Designing a nanobody against a Sphingomonas response regulator receiver domain

A largely helical protein surface poses a mixed chemical problem: a binder has to cover nonpolar side chains while finding partners for the polar and charged groups among them. The site studied here, on a response regulator receiver domain-containing protein from Sphingomonas, placed leucine and isoleucine alongside arginines, amides and an aspartate. All structures and outcomes below were computed, and experiments might show different effects on binding.

Target sequence: MHILCVDDDPLVRNVTCDMLRDLGHKVSETSNGNQGLSRLRQTGDAIDVLITDIRMPGLDGLRFAQIARGDRPNLPIIFFSAYAPVESPDEFYSIRLQKPCSLGALDAAITKMASRLTPG

Starting nanobody (VHH): QVQLVESGGGLVQAGGSLRLSCAASGFTFSSYSMHWYRQAPGKEREWVAAINRGGSGSHYADSVKGRFTISRDNAKNTVYLQMNSLKPEDTAVYYCNVHIVTDEDRGYDYWGQGTQVTVSS

This is the structural model for those sequences.
Amino acid sequence: MHILCVDDDPLVRNVTCDMLRDLGHKVSETSNGNQGLSRLRQTGDAIDVLITDIRMPGLDGLRFAQIARGDRPNLPIIFFSAYAPVESPDEFYSIRLQKPCSLGALDAAITKMASRLTPG
Amino acid sequence: QVQLVESGGGLVQAGGSLRLSCAASGFTFSSYSMHWYRQAPGKEREWVAAINRGGSGSHYADSVKGRFTISRDNAKNTVYLQMNSLKPEDTAVYYCNVHIVTDEDRGYDYWGQGTQVTVSS
């Protein structure tokens, strides 16, 4: 799959993206929500799953996800957070994953989200 | 310049219906998802609904799911909110919104002036 990883912390983003690539995914990465929206809105080479930090400067991850959901109502979203705020909803197209996480936990989260992809 | 102008609000009895419109100009309307928000007196502005750029997909807040329908007409640069089975809790100023990201990856929220919806019991 092609996964977009959005996180403003370059060390966390590097580790996360390396784990995703080790699992065999194509990964695009951005450092903020507005760059993430720019990437999601590009034609061609579509994003299958979004992984986003919640607490980011500027456009935070919850507002970013809200806009992204507007663009793609069925886009699977993983909220990757050091904290577990009550505002991070679990729903059919969204789940929360606590960072740091193991490769196995990340793979399980991706597998769960992949089962919810709509073809086409 | 980006402009969003809402209309169609008013006073309606509980159980009634209203259709809101938002006329958009100053940007490529068909390239962006459009959103409705609302703000009741003394409360924070809350998200209500969104529709994707092509109009093929929509998403709703739980409080309005099954009662509200968002749609758009890209030829008229207009987004709509059909509100059915209205409740007094739906009383609020309703806002149309778009989030635009520029070539420099700077993001801007644009809001209309809002249209008042009042639902009497």

Residues were numbered sequentially along each chain, without an antibody numbering scheme. The target's site comprised helical residues N34, Q35, L37, S38, R41, R63, Q66, I67, R69, G70 and D71, together with loop residues L59 and P73. The nanobody met it with its three loops, CDR1, CDR2 and CDR3, and part of its framework. Each mutant carried one change and was compared with the working design, the best found up to that point.

The first mutant, Y32->S in CDR1, was predicted to bind worse. The tyrosine had packed against the target's R41, whereas the serine mutant could not be placed reliably on the target. An aromatic ring offers a broad surface to an arginine side chain, and serine was probably too small to replace it.

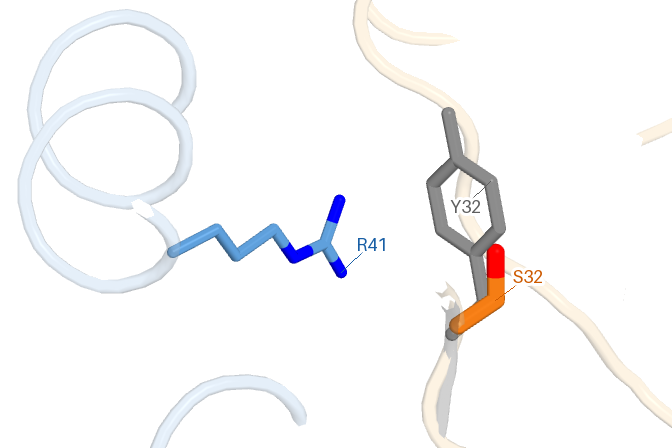
The change Y32->S beside target R41, with the old side chain in gray, the new one in orange and target residues in blue. Dashes in these pictures mark polar contacts in a single prediction; the text counts only contacts that most of the models share.

With H35->I, also in CDR1, the modelled interface deteriorated. The histidine had only grazed target Q66, I67 and G70, yet with isoleucine the binding geometry became uncertain. Histidine's flat, polar ring may have supported neighboring binder residues in a way that a branched hydrocarbon could not.

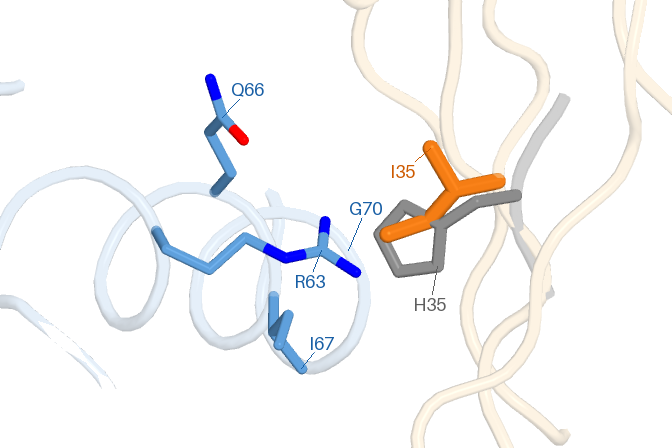
H35->I with target R63, Q66, I67 and G70.

In CDR3, D105->Y was predicted to diminish binding greatly. The aspartate had rested against target Q35 and hydrogen bonded to target S38, and no dependable complex emerged with tyrosine. A large ring plausibly suited this polar spot less well than a short carboxylate.

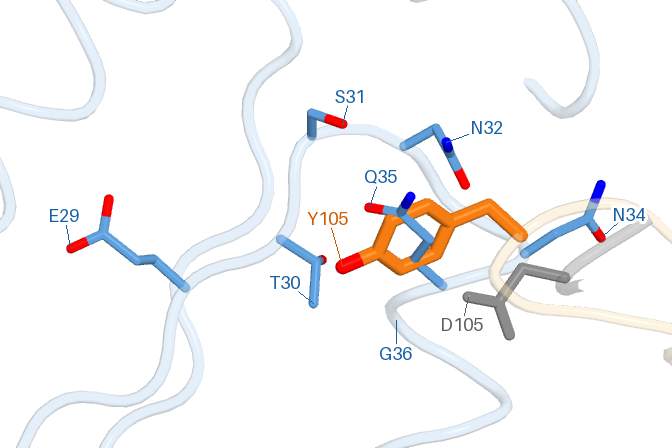
D105->Y, with the designs superimposed, near target residues including N34, Q35 and G36.

The more conservative D105->N also scored below the working design, though less severely. Its placement was too uncertain to show whether the contacts with target Q35 and S38 survived. Because asparagine nearly matches aspartate in size, the result suggested that the charge or hydrogen bond accepting strength of the carboxylate mattered.

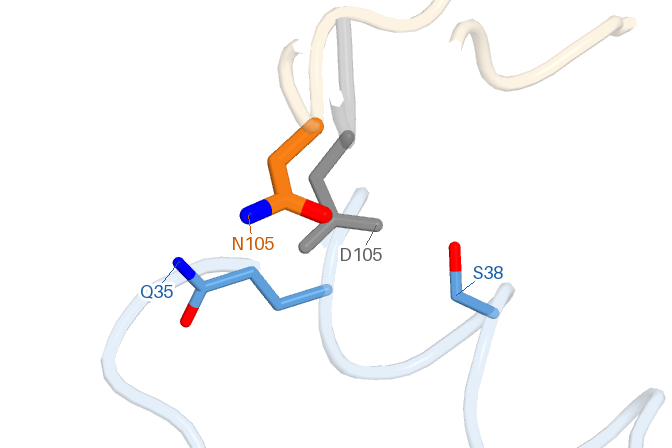
D105->N, with the designs superimposed, beside target Q35 and S38.

Predicted affinity fell sharply with G107->Q in CDR3. The glycine had made only glancing contact with target N34, and the mutant had no well-defined position on the target. Glycine permits tight approaches and unusual backbone angles, either of which a glutamine could have prevented.

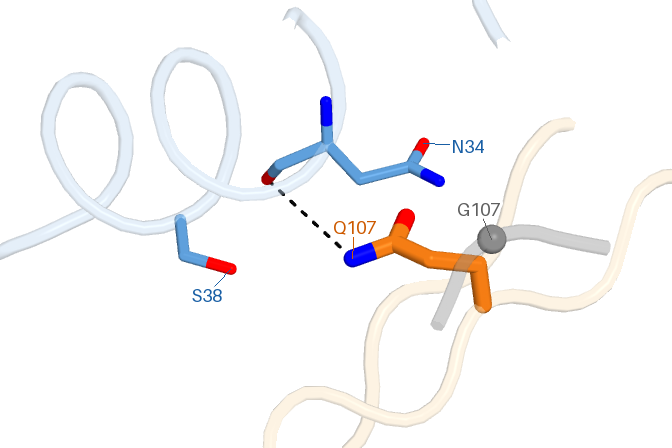
G107->Q near target N34 and S38.

The CDR2 mutant I51->D scored far below the working design. The isoleucine had scarcely reached target G70, and the aspartate left the docking unresolved. This position usually faces into a nanobody's own core, so the cost may have come from burying a charge there.

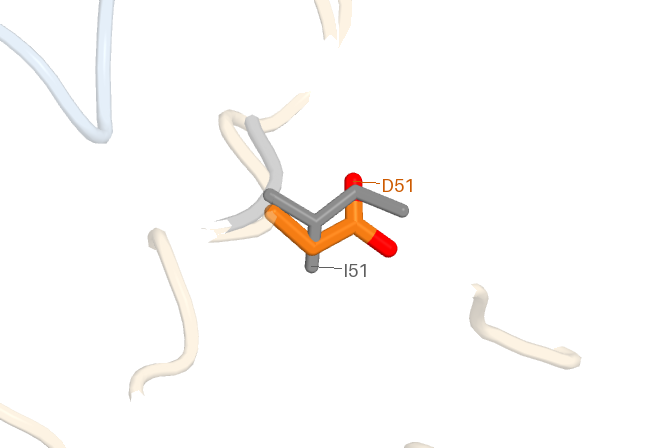
I51->D, with the designs superimposed and no target residue near enough to draw.

V101->A in CDR3 was predicted to bind worse. The valine had packed on target N34 and L37, but the mutant adopted a different pose, with the alanine against target L23, outside the original site. Trimming the valine presumably removed nonpolar contact that had helped locate the loop.

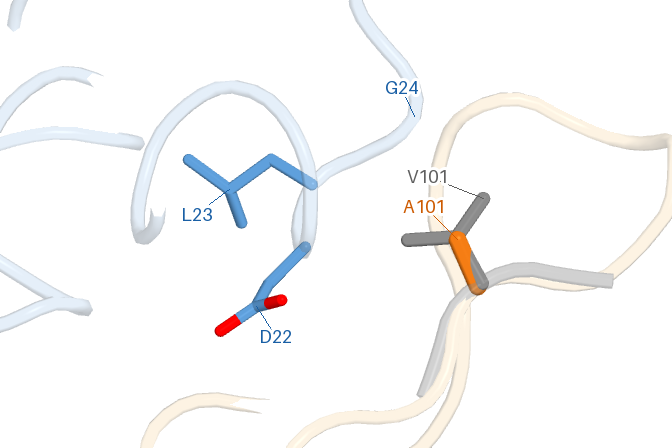
V101->A, with the designs superimposed, near target D22, L23 and G24.

With R106->T in CDR3, the modelled interface improved. Arginine and threonine alike only brushed target N34, so the contacts did not explain the gain. A shorter, uncharged side chain might have favored a useful loop shape or eased repulsion from the arginine-rich site. This mutant became the working design, and all later mutants carried T106.

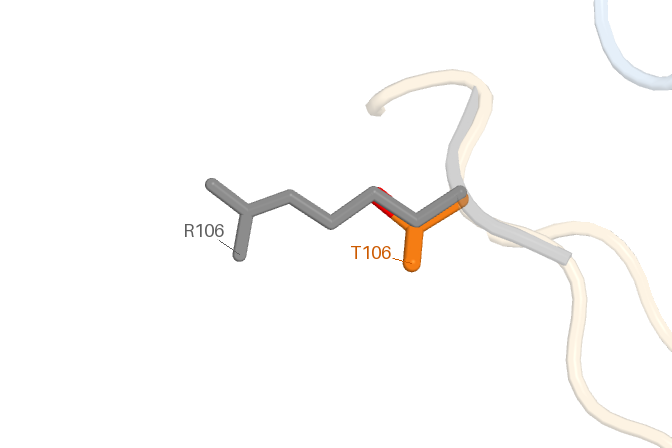
R106->T, with no target residue near enough to draw.

S33->T in CDR1 lowered predicted affinity. The serine had packed on target G70 and D71 and hydrogen bonded to D71. In the mutant the nanobody sat differently, with threonine against target D18, M19 and D22 and hydrogen bonded to D22. Threonine kept the hydroxyl, so its extra methyl group may have been hard to accommodate at the original site.

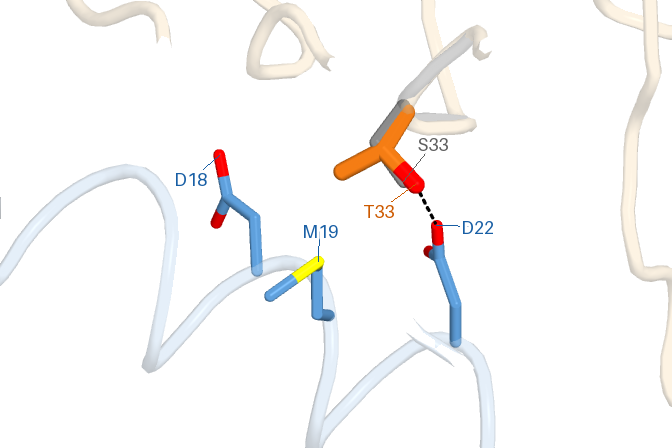
S33->T, with the designs superimposed, near target D18, M19 and D22.

A50->L in CDR2 was predicted to bind much worse. The alanine had lain just within reach of target G70, and the leucine mutant yielded no trustworthy arrangement. A glycine in a helix lets a partner come very close, which probably left little room for leucine.

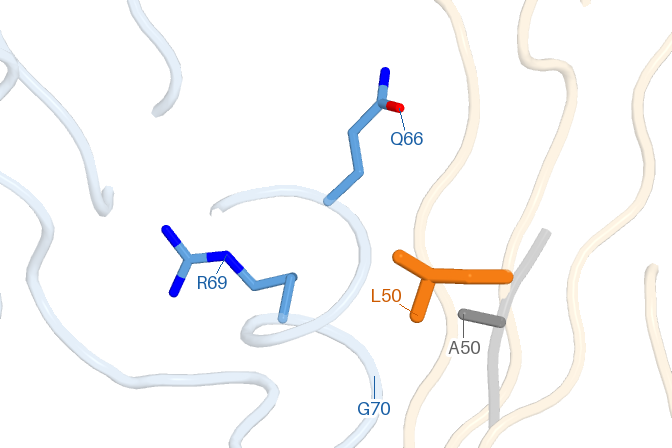
A50->L facing target Q66, R69 and G70.

The modelled interface deteriorated markedly with H35->G in CDR1. In place of the histidine's light contacts with target Q66, I67 and G70, there was no settled binding mode. Removing the side chain may have left a cavity or loosened the backbone. Together with the isoleucine result, this suggested that the ring had a supporting role.

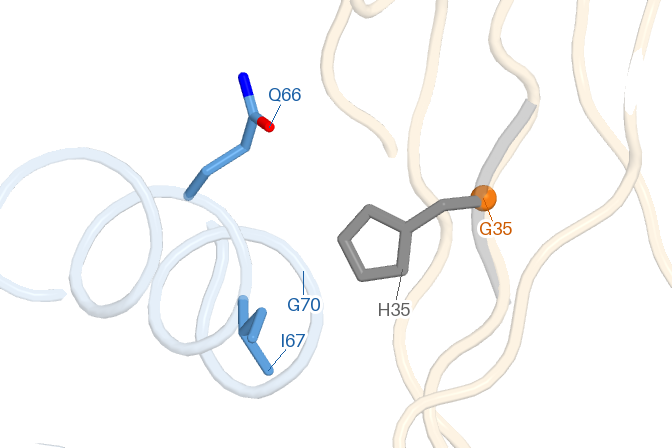
H35->G, with the designs superimposed, beside target Q66, I67 and G70.

S33->R in CDR1 scored far below the working design. Arginine could in principle have turned the serine's hydrogen bond to target D71 into a salt bridge, but the complex could not be modelled with confidence. As with threonine, limited space beside target G70 was a likely explanation.

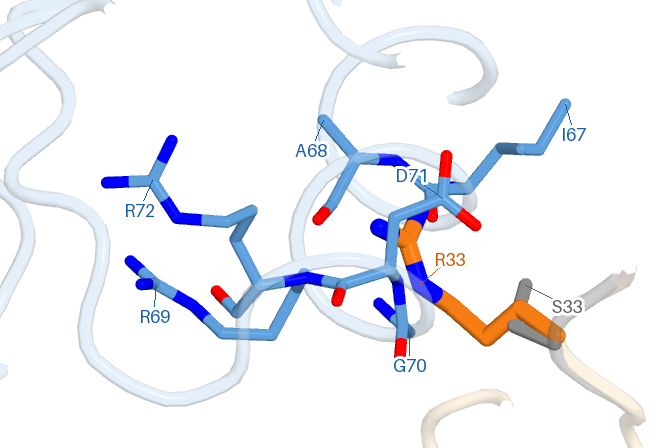
S33->R, with the designs superimposed, beside target residues I67 through R72.

G107->S in CDR3 was predicted to diminish binding severely. The glycine's faint contact with target N34 gave way to an ill-defined complex. Since small serine fared as poorly as glutamine, the loop seemed to need glycine's backbone freedom or its lack of a side chain.

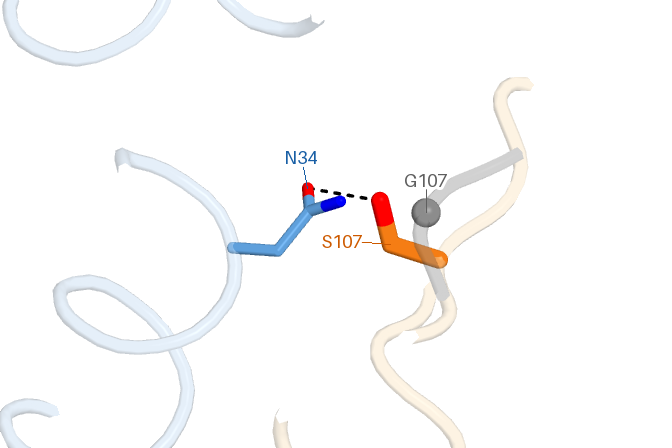
G107->S near target N34.

Predicted affinity dropped steeply with N52->Y in CDR2. In the working design, the asparagine had packed on target D71 and formed a backbone-to-backbone hydrogen bond with target G70. The mutant found no convincing orientation. Tyrosine has the same backbone groups, but its bulk may have kept the two chains from approaching closely enough.

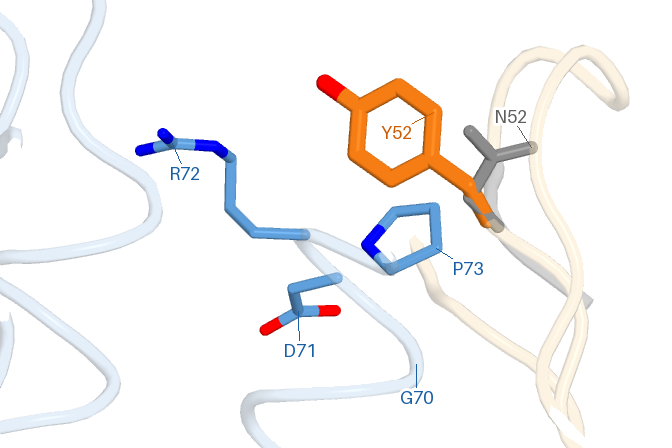
N52->Y beside target G70, D71, R72 and P73.

The neighboring change, R53->Y, was predicted to bind worse. The arginine had made marginal contact with target R41 in the working design, while the tyrosine kept no consistent contact with the target. The backbone hydrogen bond between binder H99 and target R41 also disappeared. Any benefit of removing a positive charge near R41 was apparently outweighed by disturbing this part of the interface.

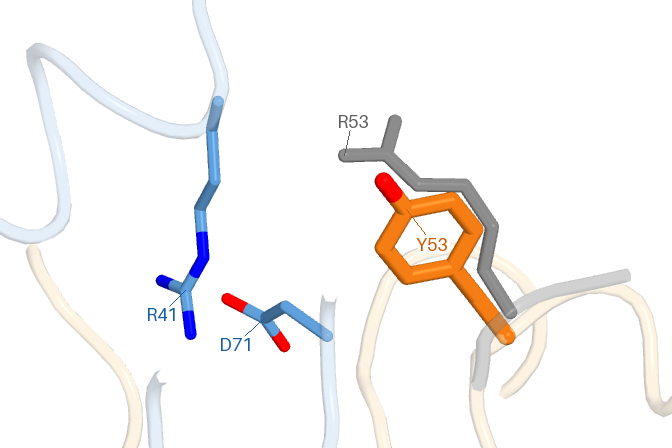
R53->Y near target R41 and D71.

I51->F in CDR2 caused a large fall in predicted affinity. The isoleucine's contact with target G70 had been minimal, and the phenylalanine mutant could not be positioned with any certainty. With both a charged and a larger nonpolar replacement disfavored, isoleucine's fit within the nanobody itself was probably what counted.

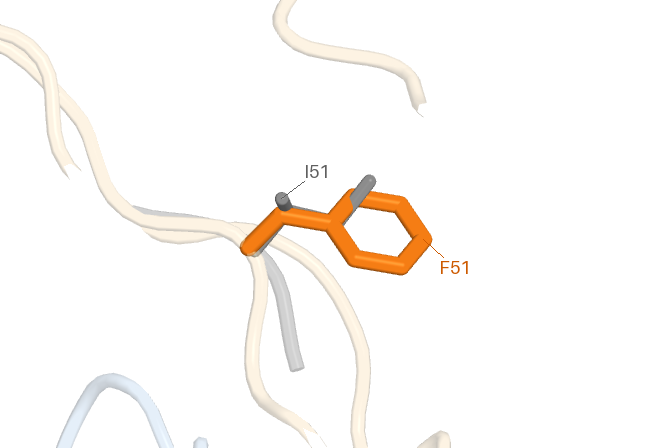
I51->F, with the designs superimposed and no target residue near enough to draw.

H99->Y in CDR3 was predicted to boost binding. The histidine had hydrogen bonded to target N34, packed on target L37, L59 and I67, and made a backbone hydrogen bond to target R41. Tyrosine preserved all of this and added packing against N34, while binder D105 gained a backbone hydrogen bond to that same residue. The larger ring seemed to fill the nonpolar patch more fully while still offering a polar group. This mutant became the working design.

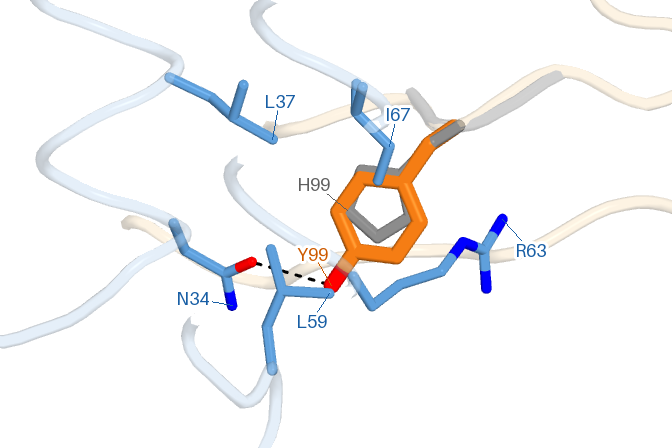
H99->Y among target N34, L37, L59, R63 and I67.

With S33->D in CDR1, the modelled interface deteriorated greatly. The serine had hydrogen bonded to target D71 and packed beside target G70, whereas the aspartate mutant gave no credible placement. Repulsion from D71 may have contributed, but neutral, positive and negative replacements had all lost, which pointed to serine's small size as the common factor.

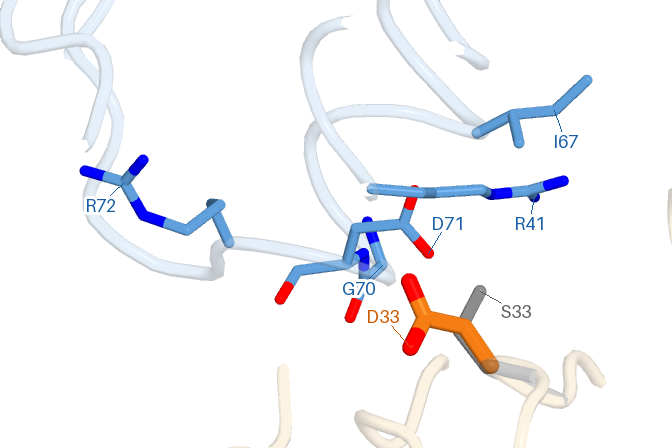
S33->D, with the designs superimposed, near target R41, I67, G70, D71 and R72.

The best design overall combined R106->T and H99->Y. It scored far above the starting nanobody, and its interface was predicted with confidence.

Final nanobody: QVQLVESGGGLVQAGGSLRLSCAASGFTFSSYSMHWYRQAPGKEREWVAAINRGGSGSHYADSVKGRFTISRDNAKNTVYLQMNSLKPEDTAVYYCNVYIVTDEDTGYDYWGQGTQVTVSS

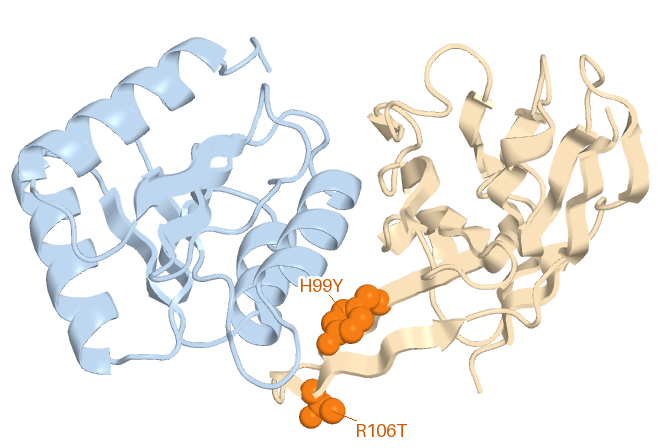
The whole final complex, with the target in pale blue, the binder in pale orange and the changed side chains T106 and Y99 as orange spheres.

Taken together, the predictions favored an aromatic residue with a polar tip at binder position 99, covering target L37, L59 and I67 and hydrogen bonding to target N34. Beside it they favored valine at 101 against target N34 and L37, and aspartate at 105, which in the final design hydrogen bonded to target N34 and Q35. Target R41 was met by the ring of binder Y32 and by a hydrogen bond from binder R53 to its backbone. Threonine was preferred to arginine at binder position 106, for reasons the contacts left open.

The final model also paired target R63 with binder D109 in a salt bridge and with binder Y37 and N97 through hydrogen bonds, while binder W47 and H59 packed on target Q66 and R69, respectively. These binder positions were never varied, so their importance remained untested.

Near target G70 and D71, the predictions favored compact binder residues: serine at 33 to hydrogen bond to D71, alanine at 50 and asparagine at 52. They argued against adding bulk there, against shrinking binder Y32 or V101, and against replacing binder H35, I51 or G107, which appeared to matter despite making little contact with the target.